The target is ribosome-binding factor A from a Spirochaetales bacterium.

Target sequence: MNEIRKLKVESLLRSRLASMILYQEIKDPRVTTFLTVNSVSVSNDLSYAKVYIGSFQKDSTLGVAVEALNHAVGFIHGFLGKNLPLRNVPRLSFLVDNSVQAAMDLNRIIDEANSH

Starting antibody Fv, numbered sequentially along each chain: VH: QVQLTESGPGLVAPSQSLSITCTVSGFSLSQYNVHWVRQPPGKGLEWLVVINQGDGKLYNSALKSRLSISKDNSKSQVFLKMNSLQTDDTAMYYCARIGKKMYWGQGTTLTVSS VL: DIELTQSPATLSVTPGDSVSLSCRASQSIDDSLHWYQQKSHESPRLLIKYASTLLSGIPSRFSGSGSGTDFTLSINSVETEDFGMYFCQQVLQLPITFGGGTKLEIK

Backbone model:
């Protein structure tokens, strides 16, 4: 039951956050419509959510966009509270989805260890 | 009030190019995306392209080789070009601002016929 | 790209009938699906947002359901003003994609 509710909250947050980005509801120009909400991970008590952000375009601005999202988190949380059928919206933290970068960094660390 | 208006050639021969213009009012192209969507007669809507506030573009992958989009912020105009027209490109062409409120132009009809 | 498949292509009904229109997504889109109505010679009109939320001013005979990949628009007791085209739209990510549409026509 709690796992089903957790998955529903994750799905709902992903949908609404993606829509906020697509619809330009966040007025910071660093938040472009080419950002993607790759996944949302909600804590077991439903009080906290990590939001993993990617981009359709390869560029160095993803980190800046994520900083802008975190700076706007109060606005985003308020917007979600008014527009979602949730009694309590989890606190949000936006993160670069760096699964590809993490794999690249691991390969570099392995290469460096073998060289020395 | 937000308004979008399409203008285009109406009738074009096969293998020719389409050029249509979307003129917007009530909002700035430096702040809002504009989308192009088409609708063949009696059929569904097909999204074509978006141009964002910073001139970033994303094309429908099936049509990307034939599409280009540009804009002039100072003229409040967005320009769509499609090359190598065929009869199945016959459709109503809309520009739109897609968001919480949906703003559609009235559309301009393109007929591709010899 | 996220493909949306609508079925049936055409529904022929008599006023007073109840109908269901289907939209299927090629991958999960959560509830990120909108439904539009388009009457002849008009731009599309948004009816339902996020699969099930009816917009203000839209008659209560319209309803939406579904999440993930399978979505349904239902019209209880079709009225003559309801005839026209119905489209689904996914709003999870670019490129924005639409279903091919279902034509609701009088029998």
């Amino acid at each position: 039951m709690n796992e089903i509710r957790k998955l529903k909250v994750e799905s709902l947050l992903r949908s609404r956050l993606a829509s906020m980005i697509l619809y330009q509801e966040i007025k910071d120009p660093r938040v472009t419509t080419f950002l993607t909400v790759n996944s949302v991970s909600v804590s077991n008590d439903l009080s906290y959510a990590k939001v993993y952000i990617g981009s359709f375009q390869k560029d160095s601005t993803l980190g800046v966009a994520v900083e802008a999202l975190n700076h706007a988190v109060g606005f985003i949380h308020g917007f979600l509270g008014k527009n979602l059928p949730l009694r309590n919206v989890p606190r949000l933290s936006f993160l670069v989805d760096n699964s590809v970068q993490a794999a690249m960094d691991l390969n570099r660390i392995i290469d460096e260890a073998n060289s020395h | 009030q937000v308004q979008l208006t399409e203008s285009g050639p109406g009738l074009v021969a096969p293998s020719q190019s389409l050029s249509i213009t979307c003129t917007v009012s009530g909002f700035s192209l430096s702040q809002y995306n504009v989308h192009w969507v088409r609708q063949p007669p009696g059929k569904g809507l097909e999204w074509l392209v978006v141009i964002n506030q910073g001139d970033g573009k994303l094309y429908n992958s099936a049509l990307k080789s034939r599409l280009s989009i540009s804009k002039d912020n100072s003229k409040s105009q967005v320009f769509l070009k499609m090359n190598s027209l065929q009869t199945d490109d016959t459709a109503m062409y809309y520009c739109a601002r897609i968001g919480k409120k949906m703003y559609w132009g009235q559309g301009t009809t393109l007929t591709v016929s010899s | 790209d996220i493909e949306l498949t609508q079925s049936p292509a055409t529904l022929s009904v008599t006023p007073g009938d109840s109908v269901s229109l289907s939209c299927r997504a090629s991958q999960s889109i959560d509830d990120s699906l909108h439904w539009y109505q388009q009457k002849s010679h008009e731009s599309p009109r948004l009816l339902i947002k996020y699969a099930s939320t009816l917009l203000s001013g839209i008659p209560s005979r319209f309803s939406g359901s579904g999440s993930g990949t399978d979505f349904t628009l239902s019209i209880n007791s079709v009225e003559t003003e309801d005839f026209g085209m119905y489209f689904c739209q996914q709003v999870l990510q670019l490129p924005i994609t639409f279903g091919g549409g279902t034509k609701l026509e009088i029998k």

All structures and binding effects described here are computational predictions, not measurements.

## Design 1: CDR-H2

Q: What does heavy-chain N52T do to the starting antibody?

A: Computed binding goes up. Asn52 only grazes target Thr33 and Phe34, whereas Thr52 packs against Phe34, probably because its methyl group suits the aromatic ring. Light-chain Leu92 also gains contact with target Ala18. This design becomes the template.

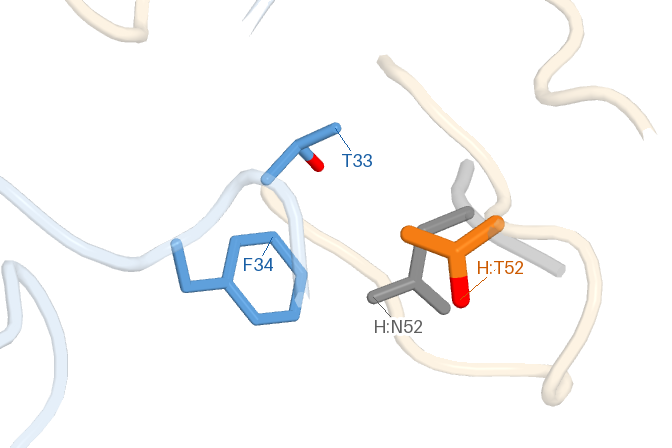
Heavy-chain N52T beside target Thr33 and Phe34, with the old side chain gray, the new one orange and the target blue. These views use one predicted model apiece and draw its polar contacts as dashes; the text goes by what most predictions agree on, which may be fewer bonds.

## Design 2: CDR-L1 and CDR-L3

Q: How do light-chain D30I and L92E fare together?

A: They give a poorer predicted binder and are dropped. Ile30 packs on target Leu12 and Ser15 but gives up Asp30's hydrogen bond to Ser11 and salt bridge to Arg14. Glu92 trades Leu92's packing on target Arg14 and Ala18 for an Arg14 salt bridge and a Ser15 hydrogen bond. Hydrogen bonds to target Tyr23 and Gln24 also disappear, so relocating the salt bridge may not cover the losses.

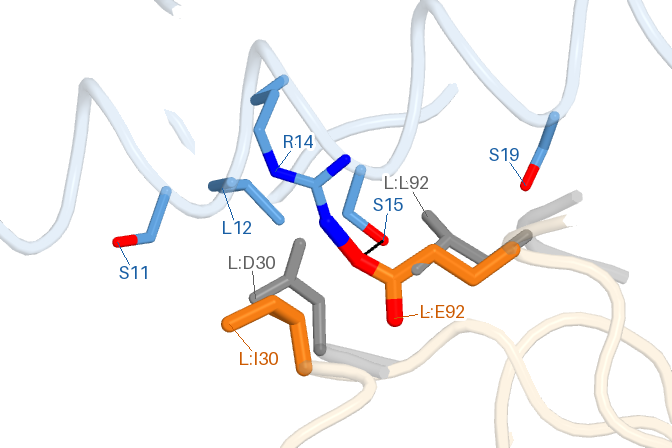
Light-chain D30I and L92E near target Ser11, Leu12, Arg14, Ser15 and Ser19, with the old binder overlaid on the new pose.

## Design 3: CDR-H2 and CDR-H3

Q: What follows from heavy-chain K57S with G99R?

A: Computed binding holds about level, and the template stays. Ser57 keeps Lys57's backbone hydrogen bond to target Gln57. Unlike Gly99, Arg99 forms a salt bridge with target Glu25, but it also approaches the positive Lys27, and heavy-chain Met102 loses its packing on target Tyr23. These effects may cancel.

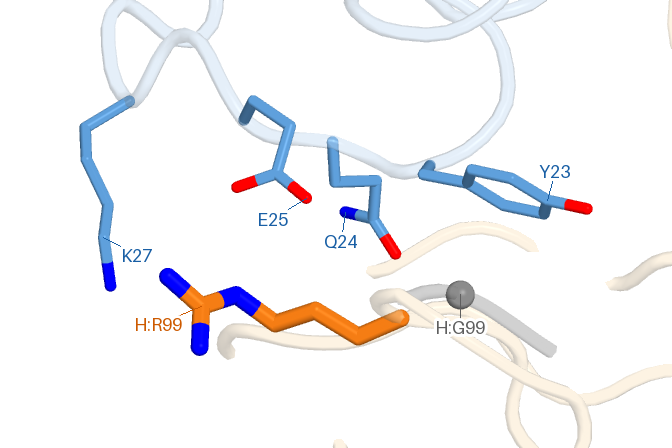
Heavy-chain G99R with target Tyr23, Gln24, Glu25 and Lys27.

## Design 4: CDR-H2

Q: What is the effect of heavy-chain Q53T?

A: Predicted binding is essentially unchanged, so the substitution is not kept. Gln53 hydrogen-bonds to target Gln24, which the shorter Thr53 hardly reaches. That bond appears to contribute little.

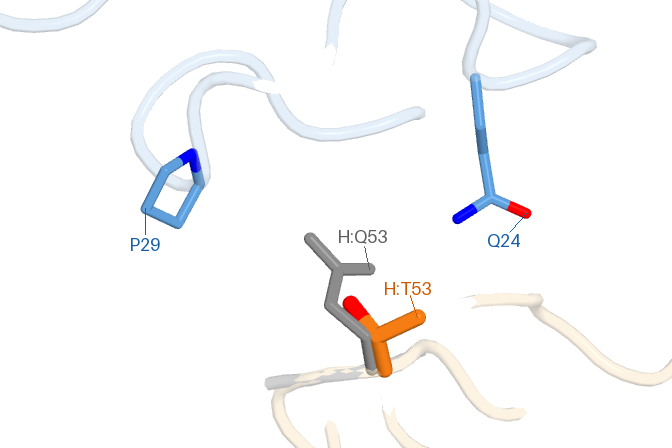
Heavy-chain Q53T near target Gln24 and Pro29.

## Design 5: CDR-L1

Q: How does light-chain D30Y compare with the template?

A: It is about as good a predicted binder and is not adopted. Tyr30 packs on target Ser11 and Arg14 and hydrogen-bonds to Arg14, replacing Asp30's salt bridge and Ser11 hydrogen bond. Light-chain Leu92 loses packing, while Val91 gains a backbone hydrogen bond to target Ser19. A negative charge seems dispensable at position 30.

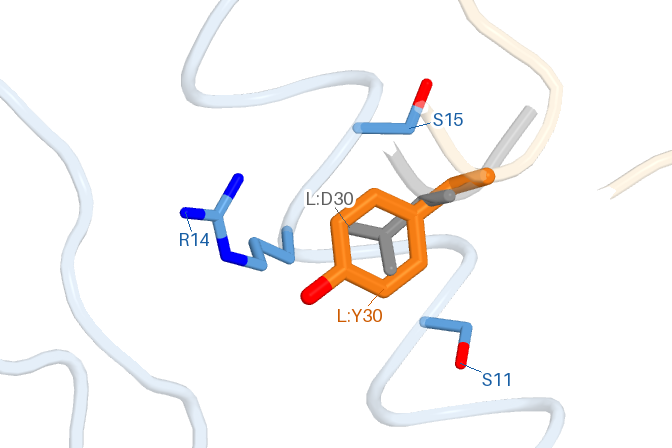
Light-chain D30Y with target Ser11, Arg14 and Ser15.

## Design 6: CDR-H3 and CDR-L1

Q: What happens with heavy-chain K100G and light-chain D30N?

A: Computed binding rises, making this the new template. Lys100 only brushes the target, but Gly100 forms a backbone-to-backbone hydrogen bond with target Tyr23, perhaps helped by glycine's flexibility. Asn30 gives up the Arg14 salt bridge, keeps the Ser11 hydrogen bond and packs on Ser15.

Elsewhere, light-chain Gln89 gains a hydrogen bond to target Tyr23, and light-chain Ser32 switches from target Ser15 to Ser19. The credit cannot be divided between the substitutions.

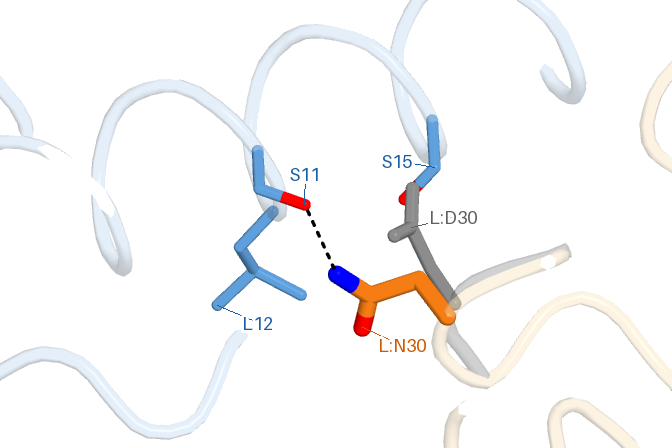
Light-chain D30N near target Ser11, Leu12 and Ser15, with the old binder overlaid on the new pose.

## Design 7: CDR-H2

Q: What does heavy-chain Q53T do on this template?

A: Computed binding hardly moves, and Gln53 stays. Here it hydrogen-bonds to the backbone of target Pro29, a link Thr53 loses. Heavy-chain Ile98 gains packing on target Leu22 as light-chain Leu94 loses it on target Thr33. Neither of Gln53's alternative hydrogen bonds looks essential.

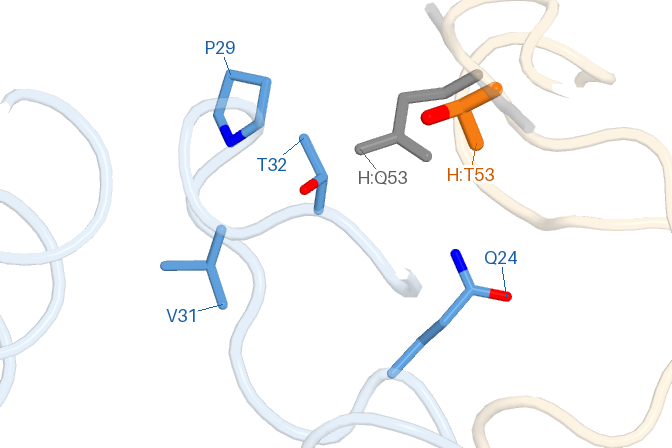
Heavy-chain Q53T with target Gln24, Pro29, Val31 and Thr32.

## Design 8: CDR-L1 and CDR-L3

Q: What comes of light-chain N30F with V91Y?

A: Computed binding goes down, and both are discarded. Phe30 packs on target Ser11 and Arg14 but cannot keep Asn30's side-chain hydrogen bond. Tyr91 packs on target Ser19 and Tyr23 but loses Val91's backbone bond to Ser19. Light-chain Ser32 and Gln89 lose their bonds to those same residues, although bonds to Ser15 return. Since tyrosine was tolerated at 30, bulk there is unlikely to be the whole explanation.

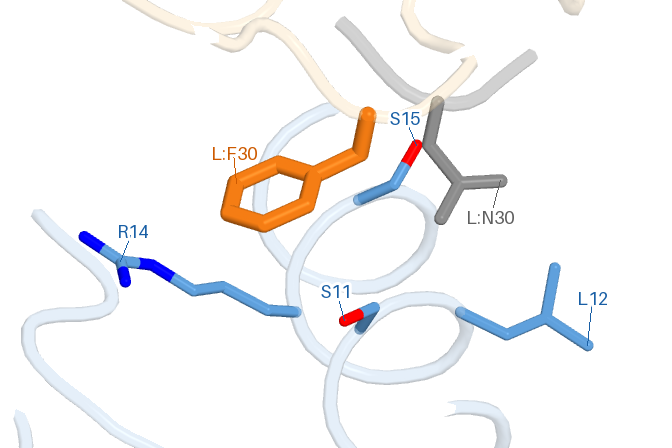
Light-chain N30F with target Ser11, Leu12, Arg14 and Ser15.

## Design 9: CDR-H3 and CDR-L1

Q: Where do heavy-chain I98T and light-chain S32A leave the design?

A: Predicted binding stays about the same, so the template stands. Thr98 retains Ile98's packing on target Tyr23 and adds a hydrogen bond to Gln24, while heavy-chain Gly99 gains a backbone bond to Tyr23. Ala32 lacks the hydroxyl that bonded to target Ser19. A gain on one chain may offset a loss on the other.

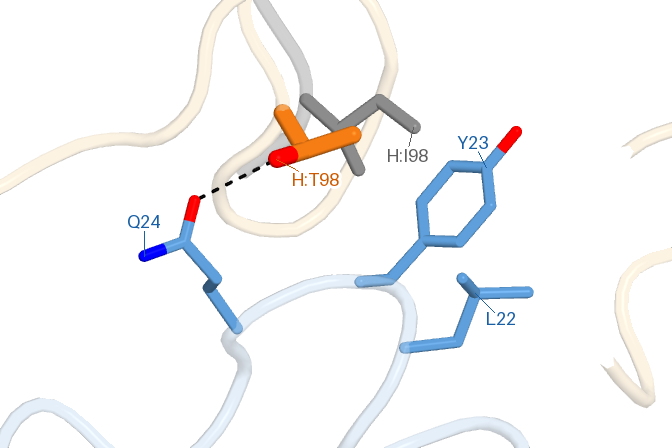
Heavy-chain I98T beside target Leu22, Tyr23 and Gln24.

## Design 10: CDR-H2 and CDR-H3

Q: What results from heavy-chain G56I and G100E?

A: This is a far poorer predicted binder and is set aside. In the template, Gly56 lies at the fringe of target Phe34 and Gly100 bonds to the Tyr23 backbone. The variant cannot be placed reliably, so contacts offer no explanation. Either new side chain might crowd its loop, and Glu100 could be repelled by target Glu25.

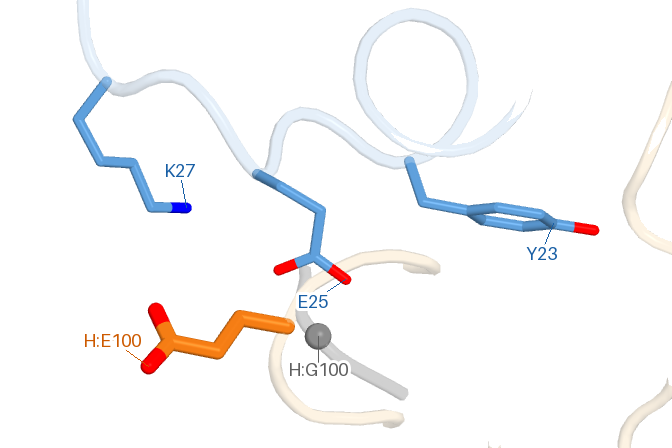
Heavy-chain G100E with target Tyr23, Glu25 and Lys27.

## Design 11: CDR-L3

Q: What does light-chain L92A change?

A: Computed binding falls, so Leu92 stays. Leucine packs on target Ser15, whereas alanine only skims Ser15, Ala18 and Ser19. Light-chain Leu94 also loses contact with target Thr33. This single substitution suggests that leucine's larger nonpolar surface helps cover the target helix.

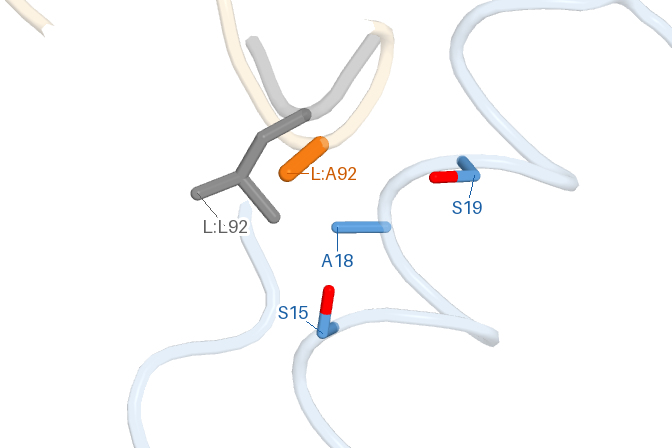
Light-chain L92A near target Ser15, Ala18 and Ser19.

## Design 12: CDR-H1 and CDR-H3

Q: How does heavy-chain N33D perform alongside K101I?

A: The pair makes a better predicted binder and enters the template. Asp33 keeps Asn33's backbone bond and packing with target Gln24 and its hydrogen bond to Thr33. It adds packing on Thr33 but loses the side-chain bond to Gln24. Ile101, like Lys101, scarcely meets target Tyr23. These small shifts do not clearly explain the gain or show which substitution supplies it.

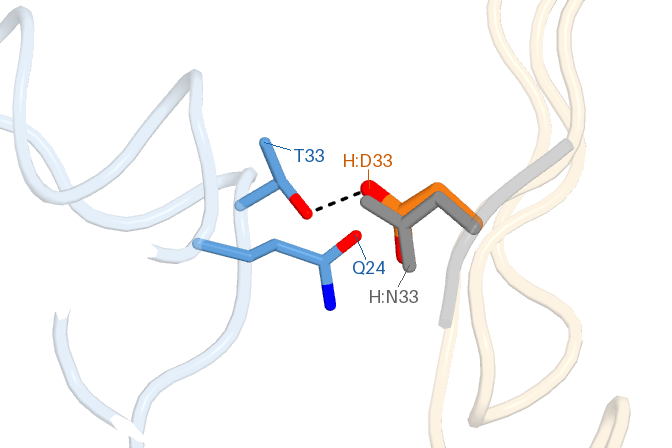
Heavy-chain N33D with target Gln24 and Thr33.

## Design 13: CDR-H1 and CDR-H2

Q: What do heavy-chain Y32N and Q53L bring?

A: There is no clear change in computed binding, and neither is kept. Position 32 remains marginal to target Gln24, and Leu53 replaces the hydrogen bond to target Pro29 with packing. Heavy-chain Gln31 and Asp33 lose their backbone bonds to Gln24, and Asp33 its bond to target Thr33. The contacts leave it unclear why this costs so little.

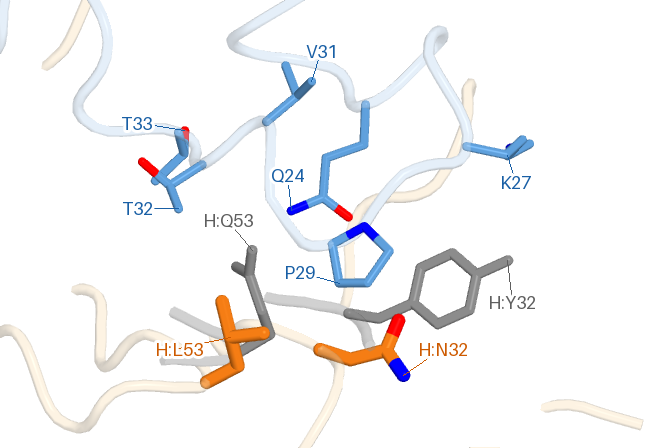
Heavy-chain Q53L and Y32N with target Gln24, Lys27, Pro29 and Thr33.

## Design 14: CDR-H2 and CDR-H3

Q: What happens when heavy-chain V50I accompanies I98T?

A: Computed binding goes up, and the template takes both. The longer Ile50 extends Val50's packing on target Phe34 to Thr33. Thr98 again adds a hydrogen bond to target Gln24 while still packing on Tyr23. Heavy-chain Gly99 and Met102 gain contacts with Tyr23, and light-chain Leu94 reaches target Phe56. Neither substitution is tested alone, so the gain belongs to the pair.

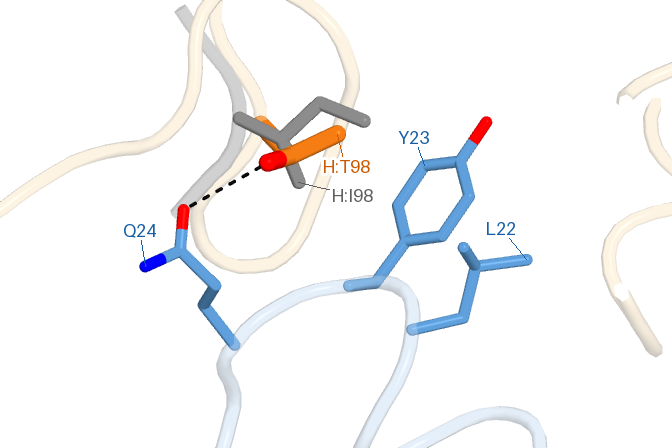
Heavy-chain I98T with target Leu22, Tyr23 and Gln24.

## Design 15: CDR-H3

Q: How do heavy-chain G99E and I101L work out?

A: Computed binding drops sharply, leaving the template in place. Glu99 forms a salt bridge with target Lys27 but sits near the negative Glu25, mirroring Arg99's conflict. Leu101 packs on target Tyr23 more closely than Ile101, yet positions 99 and 100 lose their backbone bonds to it and heavy-chain Met102 loses its packing. Disturbing this grip on Tyr23 is a plausible cause.

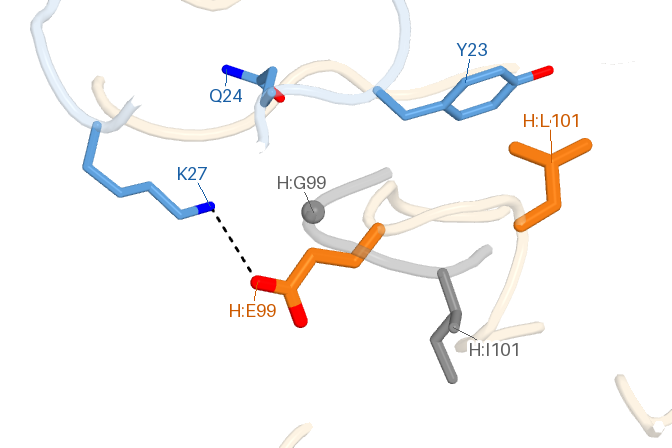
Heavy-chain G99E and I101L near target Tyr23, Gln24 and Lys27.

## Design 16: CDR-H1 and CDR-L3

Q: What is the result of heavy-chain D33F with light-chain L92N?

A: A much poorer predicted binder emerges and is not kept. In the template, Asp33 hydrogen-bonds to target Gln24 and Thr33, and Leu92 packs on target Ser15. The variant has no dependable modelled placement, so its contacts are unknown. A bulky ring may not fit the polar site at 33, and asparagine removes nonpolar surface at 92.

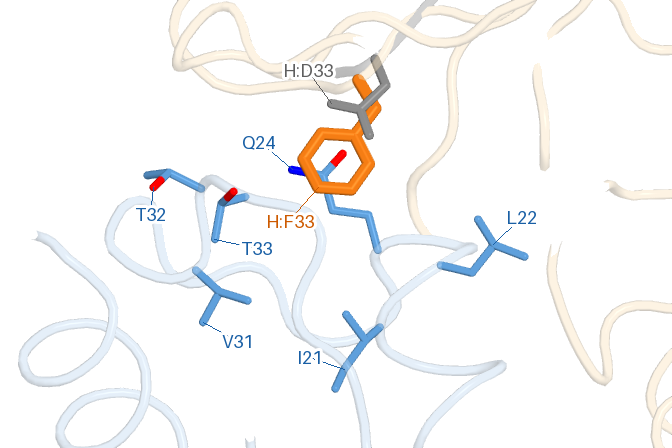
Heavy-chain D33F with target Leu22, Gln24, Thr32 and Thr33.

## Design 17: CDR-H1 and CDR-H2

Q: What do heavy-chain D33T and L58I do together?

A: Computed binding falls steeply, and both are dropped. Threonine at 33 keeps the backbone bond to target Gln24 and the hydrogen bond to target Thr33, but loses Asp33's side-chain bond and packing with Gln24. Ile58 adds target Phe56 to Leu58's contact with Phe34, yet heavy-chain Ile50 and light-chain Leu94 both lose Phe34. Losses at Gln24 and Phe34 may outweigh new contacts elsewhere, including a salt bridge from light-chain Lys49 to target Glu25.

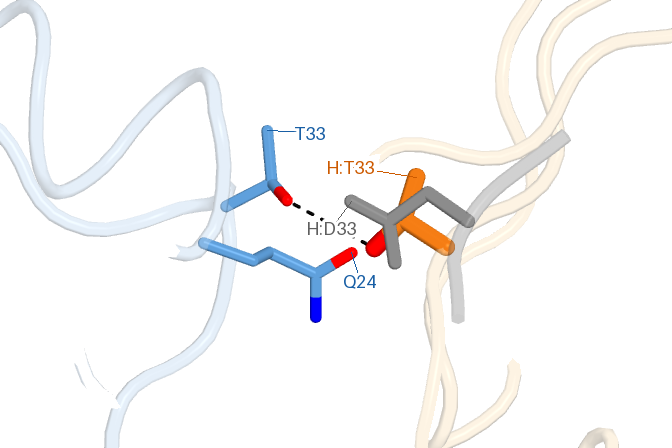
Heavy-chain D33T beside target Gln24 and Thr33.

## What the target wants

Design 14 is the best overall, a far better predicted binder than the start, with a confidently modelled interface. It carries heavy-chain N33D, V50I, N52T, I98T, K100G and K101I, and light-chain D30N.

Final sequence: VH: QVQLTESGPGLVAPSQSLSITCTVSGFSLSQYDVHWVRQPPGKGLEWLVIITQGDGKLYNSALKSRLSISKDNSKSQVFLKMNSLQTDDTAMYYCARTGGIMYWGQGTTLTVSS VL: DIELTQSPATLSVTPGDSVSLSCRASQSINDSLHWYQQKSHESPRLLIKYASTLLSGIPSRFSGSGSGTDFTLSINSVETEDFGMYFCQQVLQLPITFGGGTKLEIK

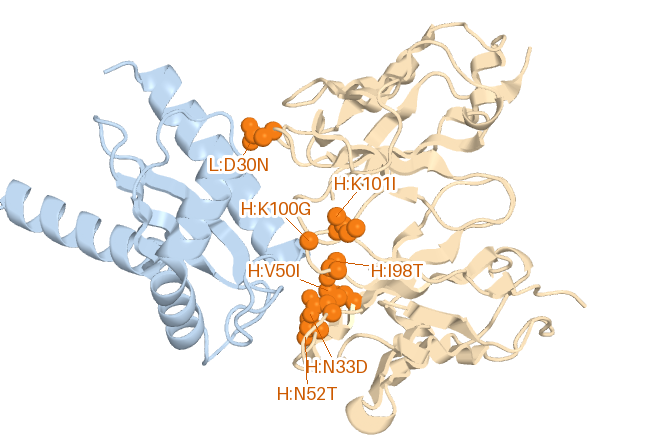
The final complex, with the target pale blue, the binder pale orange and side chains that differ from the start as orange spheres.

Around target Tyr23 and Gln24, the predictions favor small residues and close hydrogen bonding. Heavy-chain Gly99 and Gly100 meet the Tyr23 backbone, while heavy-chain Thr98 and Met102 and light-chain His34, Gln89 and Val91 surround that residue. Heavy-chain Thr98 also bonds to Gln24, and Asp33 bridges it to target Thr33.

At target Phe34, they favor nonpolar packing from heavy-chain Ile50, Thr52 and Leu58 and light-chain Leu94. Along the target helix, they favor light-chain Leu92 against Ser15, with polar light-chain partners nearby: Asn30 at Ser11, Asp31 at Arg16 and Ser32 at Ser19. Heavy-chain position 53 tolerates varied side chains.

The predictions argue against shrinking light-chain Leu92. With less certainty, because the substitutions come in pairs, they also disfavor polar residues at 92, tyrosine at light-chain 91, phenylalanine or threonine at heavy-chain 33, isoleucine at heavy-chain 56 or 58, and glutamate at heavy-chain 99 or 100. Neither charge tried at 99 brings a predicted gain, perhaps because target Glu25 and Lys27 lie side by side.